A leucine in a surface loop marks this site on the Halobacterial output domain-containing protein. A 64-residue minibinder gathers hydrophobic side chains around it, while the binder's strands 2 and 5 each pair with a stretch of target backbone. All structures and binding outcomes described here are computed predictions rather than measurements.

Target sequence: MGTRVHLDDWDAVREQLRRFGESGDVTADGERIRVEFGSAHVDVSRTGRVSTGMPLHDFEQDEPVDLVVDHESGSLTVEGDDVSYTFRRPGG

Starting binder: GEKILIELKDGTKLYIDVELIKKNKKDVTFEEIGDYFYFIYNDKLYYAEFKYLIKALKRIEIVN

Backbone model:
């Protein structure tokens, strides 16, 4: 069960990503937040752009609608118009 | 290195590292309700999945 935040709600996005990244490294400024877990990362910009990466793949989406963050399962879902992408936090 | 670009109709881009697949003999699979990638690297499991990827597909190509 996850928490849904709209990407135009920057304060909510920052709070959810900070929590999601507590087991890793969080860096942030007024324009973006980045969470790193070893060789994996999630980046979200204030403009609503989302990108992720891990050893096998890199993902980018310029205009997603929502993030769904499930802190207990360690999943972050980027929801667009037609497709959703779920990043699983390494280490749970 | 060589990558597979999977581009979706909404402009979403997914780049898959071909050299890591070759070195590790790892399969990439797609399913109707979800497609997923997983990889063990430095003793950590990296895992991601998509839903409805095939429906949203625009093109697949190999890039460098």
């Amino acid at each position: 069960m996850g928490t849904r935040v709209h990407l135009d709600d920057w304060d909510a996005v920052r709070e959810q990503l900070r929590r999601f990244g507590e087991s890793g490294d969080v860096t942030a400024d007024g324009e973006r937040i980045r969470v790193e877990f070893g060789s994996a990362h999630v980046d979200v910009s204030r403009t609503g752009r989302v990108s992720t990466g891990m050893p096998l793949h890199d993902f980018e989406q310029d205009e997603p609608v929502d993030l769904v963050v499930d802190h207990e399962s360690g999943s972050l879902t980027v929801e667009g118009d037609d497709v959703s992408y779920t990043f699983r936090r390494p280490g749970g | 290195g060589e990558k597979i670009l999977i581009e979706l109709k909404d402009g979403t881009k997914l780049y898959i590292d071909v050299e890591l697949i070759k070195k590790n003999k790892k399969d990439v699979t797609f399913e109707e309700i979800g497609d997923y990638f997983y990889f063990i690297y430095n003793d950590k499991l990296y895992y991601a999945e998509f839903k409805y990827l095939i429906k949203a597909l625009k093109r697949i190509e190999i890039v460098n």

That leucine is target L56. Mutations always refer to the binder, and each round is compared with the parent, the best design up to that point.

## Round 1: L14K/D17L

On binder strand 2, L14 rests against target H57, while D17 touches target L56 and shares a backbone hydrogen bond with it. The double mutant is predicted to bind much worse. No reliable complex emerges, and this round cannot separate the two mutations.

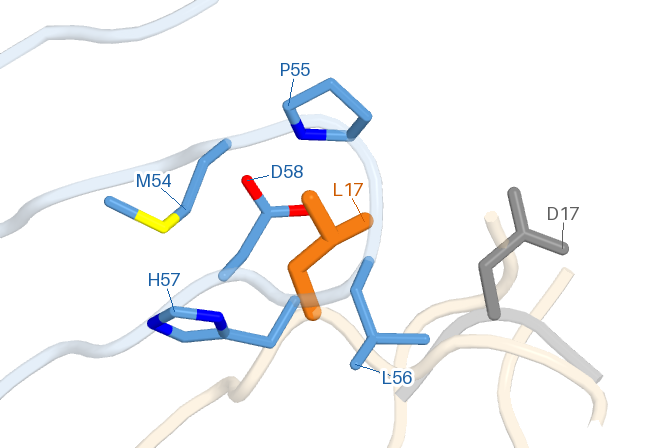
D17L overlaid on the parent's pose near target M54 to D58, with the old side chain gray, the new one orange and target residues blue. The close-ups each come from a single predicted structure, whose polar contacts are dashed; the text counts only contacts that most of the models share.

## Round 2: L14H

The leucine lying against target H57 now changes alone, to histidine. Predicted affinity falls steeply. The histidine's contacts are uncertain, but a polar ring is plausibly a poor substitute for leucine's nonpolar packing.

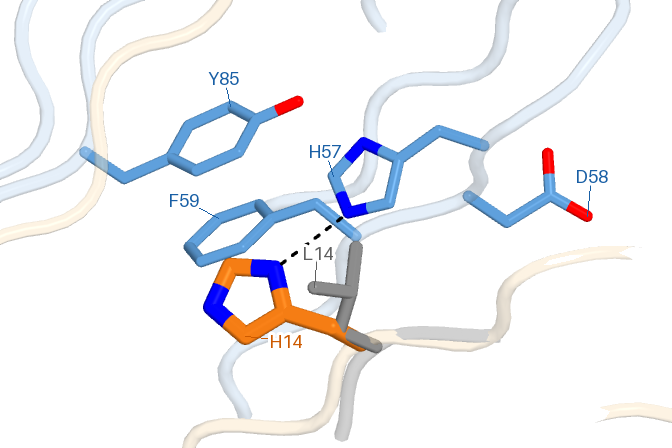
L14H with target H57, D58, F59 and Y85.

## Round 3: E49H

Binder E49, on strand 5, pairs through its backbone with target T86. The histidine variant is a poorer predicted binder and has no well-defined placement. Histidine can make the same backbone bond, so the cost may lie in losing a negative charge near target R88.

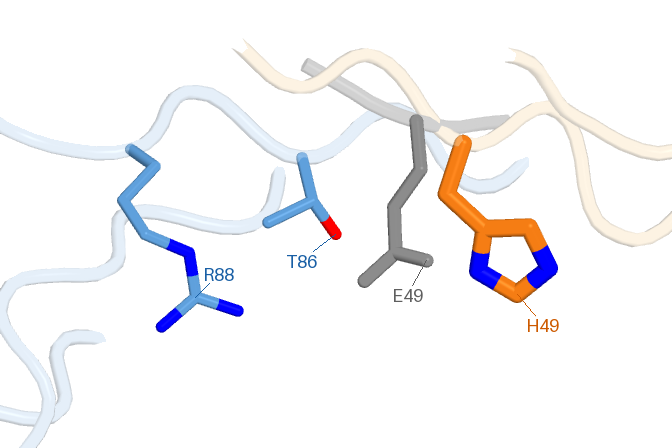
E49H beside target T86 and R88.

## Round 4: L14H/K51Y

Histidine again replaces the leucine at target H57, and tyrosine replaces binder K51, the strand 5 backbone partner of target S84. The calculation strongly disfavors the pair and yields no dependable complex. L14H alone is similarly damaging, so little can be inferred about K51Y.

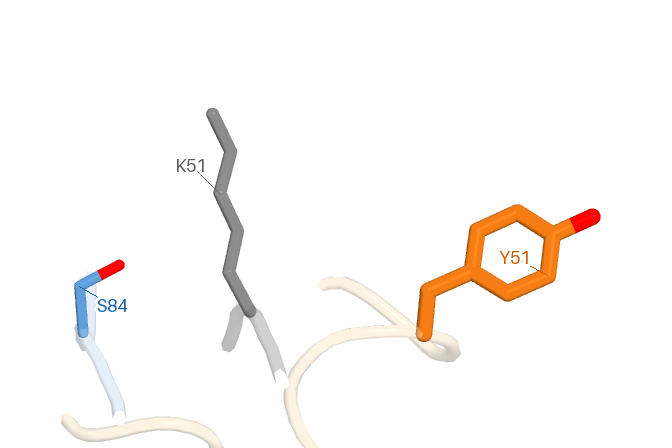
K51Y and target S84, superimposed on the parent's pose.

## Round 5: Y15Q/Y52R

Binder Y15, on strand 2, forms a backbone hydrogen bond with target D58, and binder Y52, on strand 5, only grazes target D82 and V83. Replacing both lowers predicted affinity sharply. The binding geometry is unresolved, though losing tyrosines, which suit β-strands, could weaken either pairing edge.

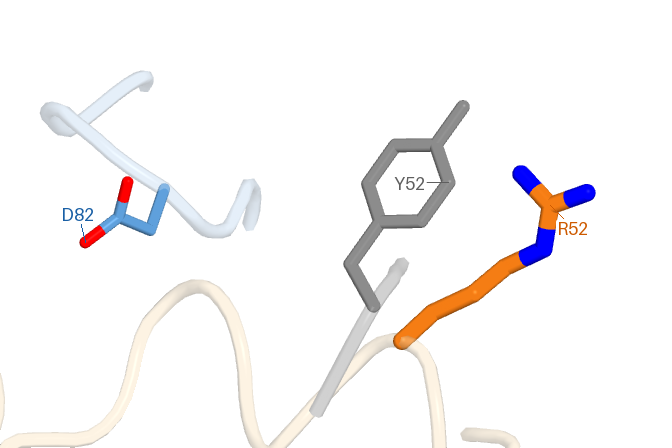
Y52R near target D82, overlaid on the parent's pose.

## Round 6: D17R

This mutation reverses the charge of the binder residue that pairs with and touches target L56. The variant is predicted to bind worse, with no trustworthy contacts to inspect. A short acidic side chain may suit this position better than arginine or the leucine of round 1.

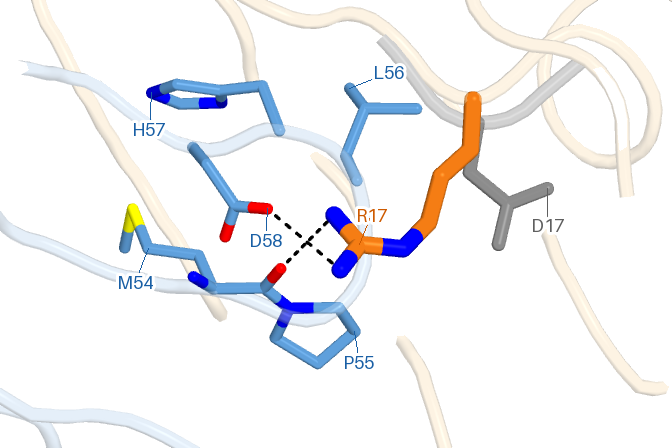
D17R alongside target M54 to D58.

## Round 7: E49S/Y52F

Serine replaces the glutamate paired with target T86, and the tyrosine skimming target D82 and V83 loses its hydroxyl. The result is a much poorer predicted binder that cannot be placed reliably. As in round 3, losing the acid near target R88 may matter, although Y52F could also contribute.

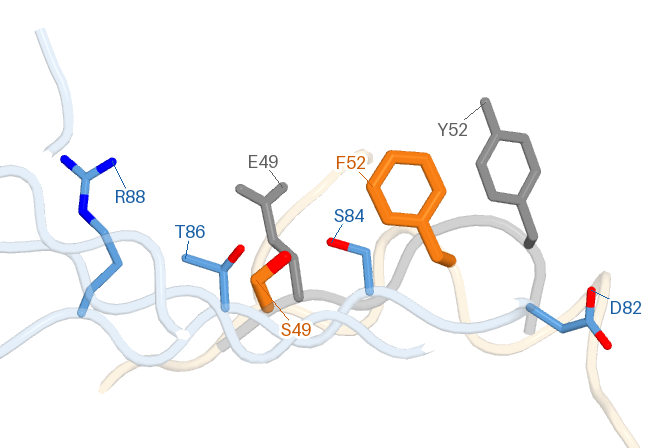
E49S/Y52F with target D82, S84, T86 and R88.

## Round 8: I16K

Binder I16, on strand 2, leans against target L56. With lysine there, predicted affinity drops a long way. The complex is poorly defined, but putting a charge into a hydrophobic contact is a likely cost.

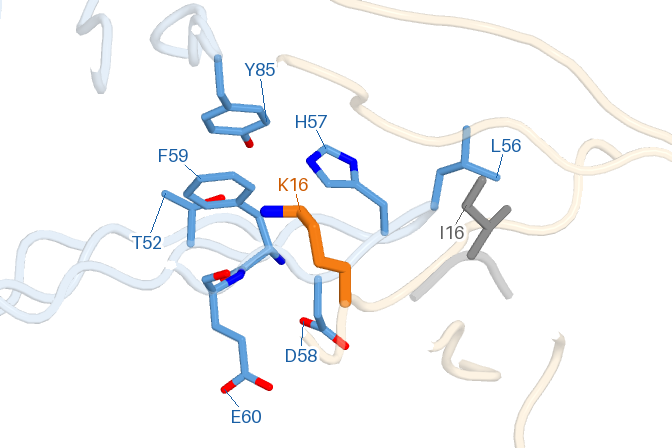
I16K on the parent's pose, among target T52, L56 to E60 and Y85.

## Round 9: Y15R

Arginine takes the place of the tyrosine whose backbone pairs with target D58. The mutation is disfavored by the calculation, and no clear arrangement results. Although target D58 and E60 offer negative charge nearby, any attraction apparently fails to make up for the lost tyrosine.

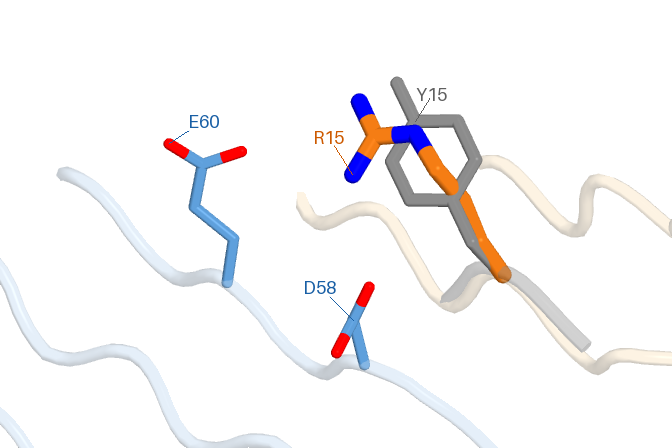
Y15R next to target D58 and E60.

## Round 10: Y15K/I16M

Neighbors on binder strand 2 change together: Y15, paired with target D58, and I16, in contact with target L56. This variant is predicted to bind far worse, and its contacts remain uncertain. Both mutations exchange a good strand former for a more flexible side chain, which may loosen this edge.

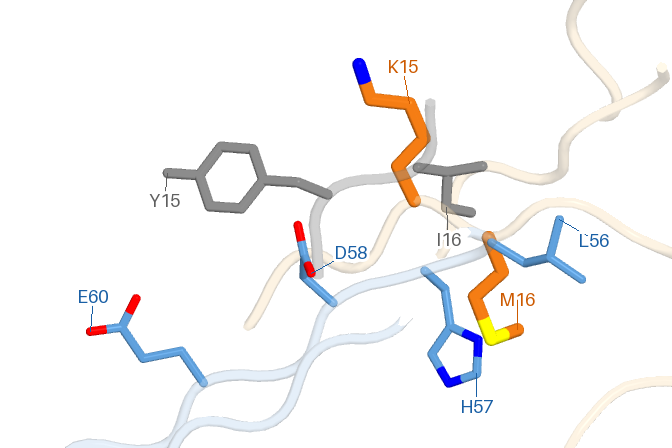
Y15K/I16M with target L56, H57, D58 and E60.

## Round 11: A48V

The methyl group of binder A48, on strand 5, sits against target Y85. Valine brings a large fall in predicted affinity. There is no credible model of the complex, but the space may be too tight for a branched side chain.

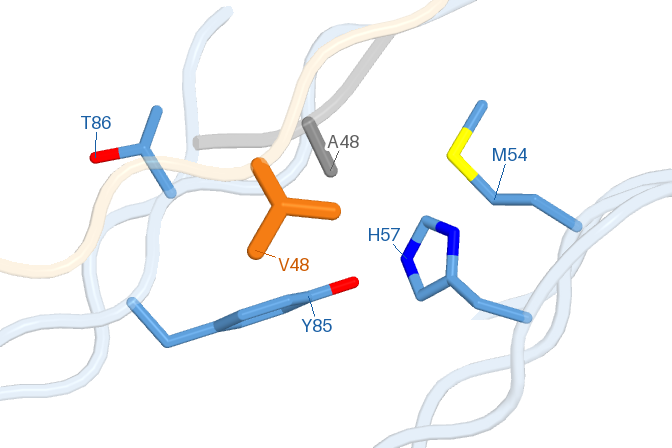
A48V among target M54, H57, Y85 and T86.

## Round 12: A48L

The same alanine facing target Y85 becomes leucine. The calculation disfavors it and leaves its placement unsettled. Crowding could account for both substitutions, though volume alone does not explain why leucine costs less than valine.

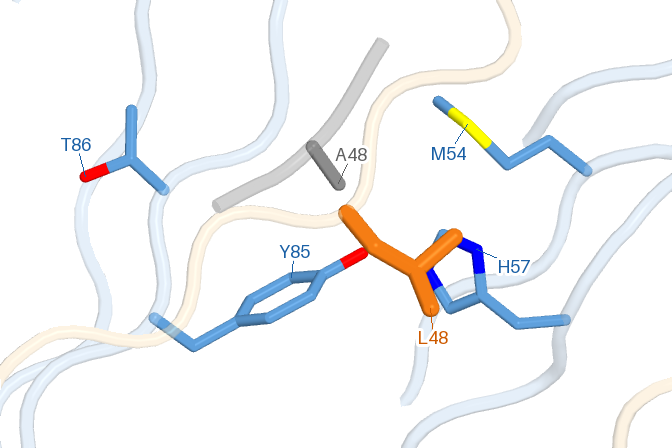
A48L superimposed on the parent's pose, with target M54, H57, Y85 and T86.

## Round 13: I16A

Alanine trims back the isoleucine that meets target L56. The variant is a far poorer predicted binder, without a convincing bound structure. Together with rounds 8 and 10, this suggests that the position needs isoleucine's branched hydrophobic bulk, whether for the interface or for the binder's own fold.

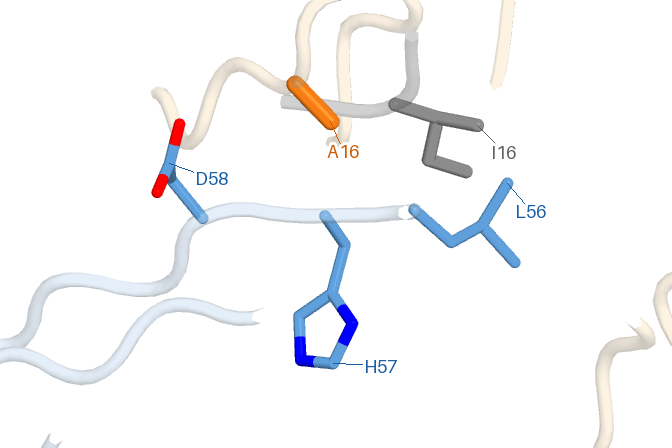
I16A overlaid on the parent's pose beside target L56, H57 and D58.

## Round 14: L45Y

Binder L45, in the loop before strand 5, makes only glancing contact with target P90. With tyrosine, predicted affinity rises greatly, and this variant becomes the parent.

The new ring lies against target P90, a pairing that often suits aromatic residues and proline. Elsewhere, binder V28 and Y41 reach target L56 and binder F50 reaches target V83, while binder F39 loses target P55. The gain may therefore reflect better seating of the whole binder as well as the local contact.

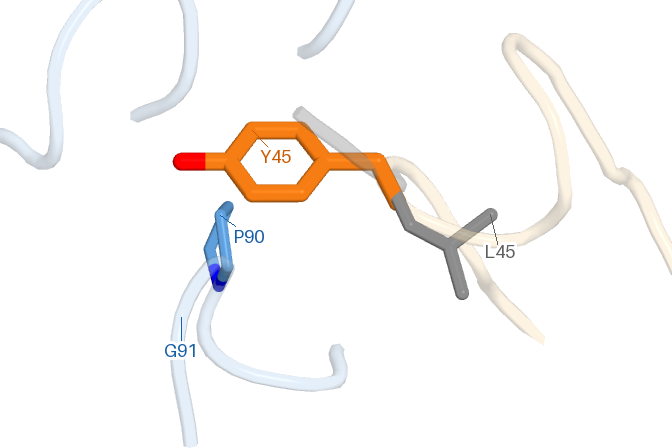
L45Y with target P90 and G91.

## Round 15: I21L/K22E

In binder helix 1, I21 touches target L56, while K22 has no consistent target contact. The pair is heavily disfavored by the calculation.

The new leucine still meets target L56, and the glutamate finds no steady partner. Binder I16, Y46 and A48 gain contacts with target L56, S39 and M54, respectively, but binder F30 and Y41 leave target L56 and binder Y45 leaves target P90. The altered helix may shift packing across the interface.

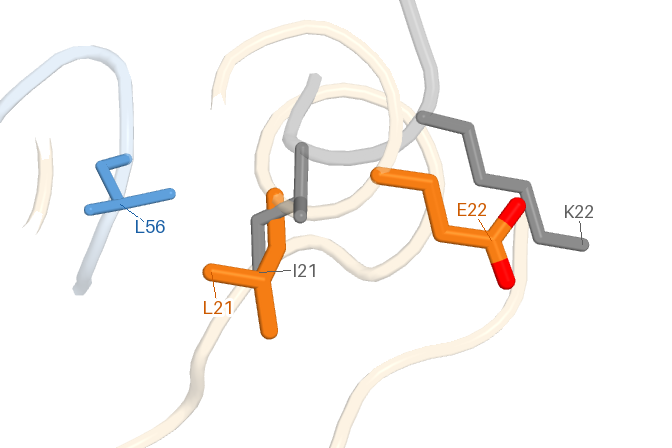
I21L/K22E near target L56.

## Round 16: Y47D/K51Y

On binder strand 5, Y47 rests against target R88 and pairs with its backbone, and K51 pairs with target S84. The double mutant is predicted to bind better and is carried forward as the parent.

Both backbone pairings persist. The aspartate stays against target R88, where its opposite charge probably helps, although no salt bridge is modelled, and the new tyrosine adds packing against target S84. Binder Y41 and A48 now reach target M54, and binder L14 reaches target F59. In exchange, binder D10 loses its hydrogen bond to target Q61, and binder K13 and L20 no longer lean on target E60 and P55, respectively. This round alone cannot apportion the credit.

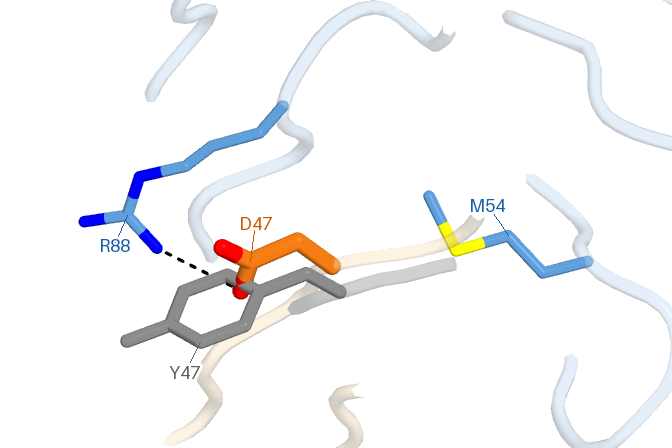
Y47D with target M54 and R88.

## Round 17: D47Y

The aspartate facing target R88 reverts to tyrosine, with binder Y51 left in place. Predicted affinity falls sharply.

Tyrosine retains the backbone bond and packing with target R88. Binder Y15, D17 and L20 gain packing with target D58, L56 and P55, respectively, but binder Y41 and A48 lose target M54. The reversal isolates the aspartate as important in this parent, perhaps because a small acid complements the arginine and lets its neighbors approach the methionine.

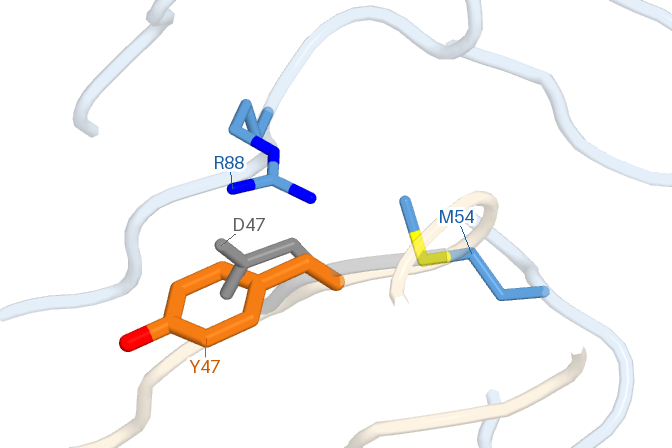
D47Y with target M54 and R88.

## Round 18: I21L

In the current parent, binder I21 only brushes target L56. Leucine leaves predicted affinity essentially unchanged, and the parent is kept. The contact remains marginal, while binder Y41 picks up target H57. This hints that K22E or the combination causes the loss in round 15, though the parents differ.

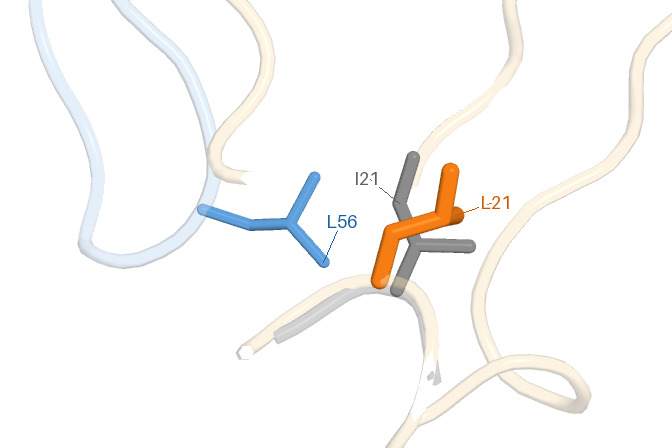
I21L beside target L56.

## Round 19: Y41W

Binder Y41, on strand 4, nestles against target M54 and L56. The tryptophan variant is a poorer predicted binder. Its larger ring keeps those contacts and extends to target P55 and H57. Binder K13 regains packing with target E60, while binder V28 loses target L56. The extra bulk may disturb the fit around that leucine, despite touching more of the target.

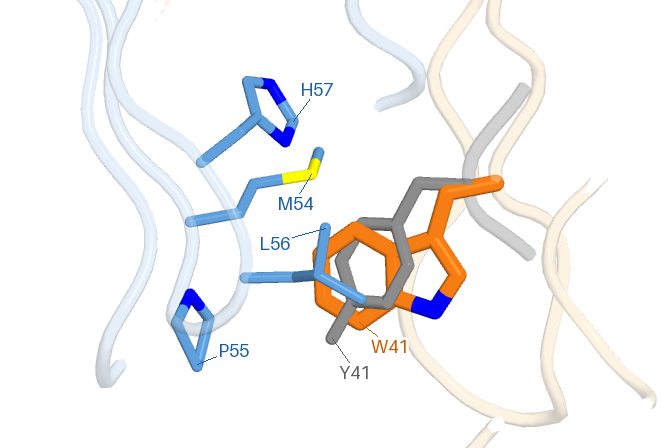
Y41W among target M54, P55, L56 and H57.

## The resulting design

The best design is that of round 16, which carries L45Y/Y47D/K51Y and is predicted to bind far better than the start, with a confidently modelled interface.

Final binder: GEKILIELKDGTKLYIDVELIKKNKKDVTFEEIGDYFYFIYNDKYYDAEFYYLIKALKRIEIVN

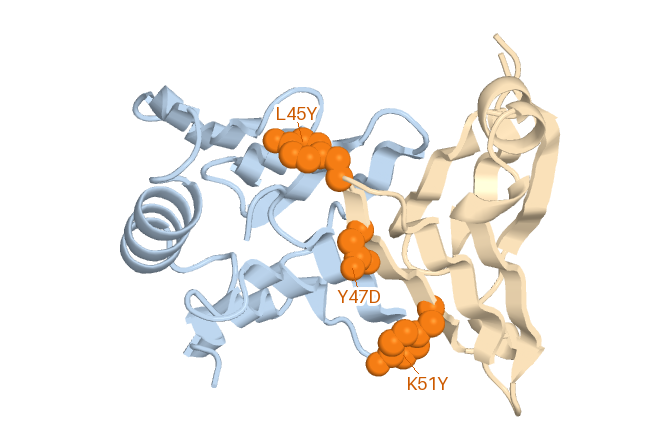
The final complex, with the target pale blue, the binder pale orange and the side chains of L45Y/Y47D/K51Y as orange spheres.

## What the predictions favor

The modelled interface rests on backbone pairing along two edges. Binder positions 13, 15 and 17 pair with target E60, D58 and L56, and binder positions 47, 49, 51 and 53 pair with target R88, T86, S84 and D82. Binder L20, V28, F39 and Y41 surround target L56, while binder Y46 and F50 spread aromatic rings over neighboring hydrophobic patches.

On the binder, the predictions favor tyrosine at 45, near target P90, and a short acid at 47, facing target R88. They also favor keeping nonpolar leucine at 14, tyrosine at 15, branched isoleucine at 16, small alanine at 48 and the acids at 17 and 49. Tyrosine fits at 51, though its own benefit is unproven, and position 21 accepts isoleucine or leucine.

They disfavor polar or charged replacements at binder positions 14 and 16, shrinking 16 to alanine, positive charge at 15 or 17, and added bulk at 41 or 48.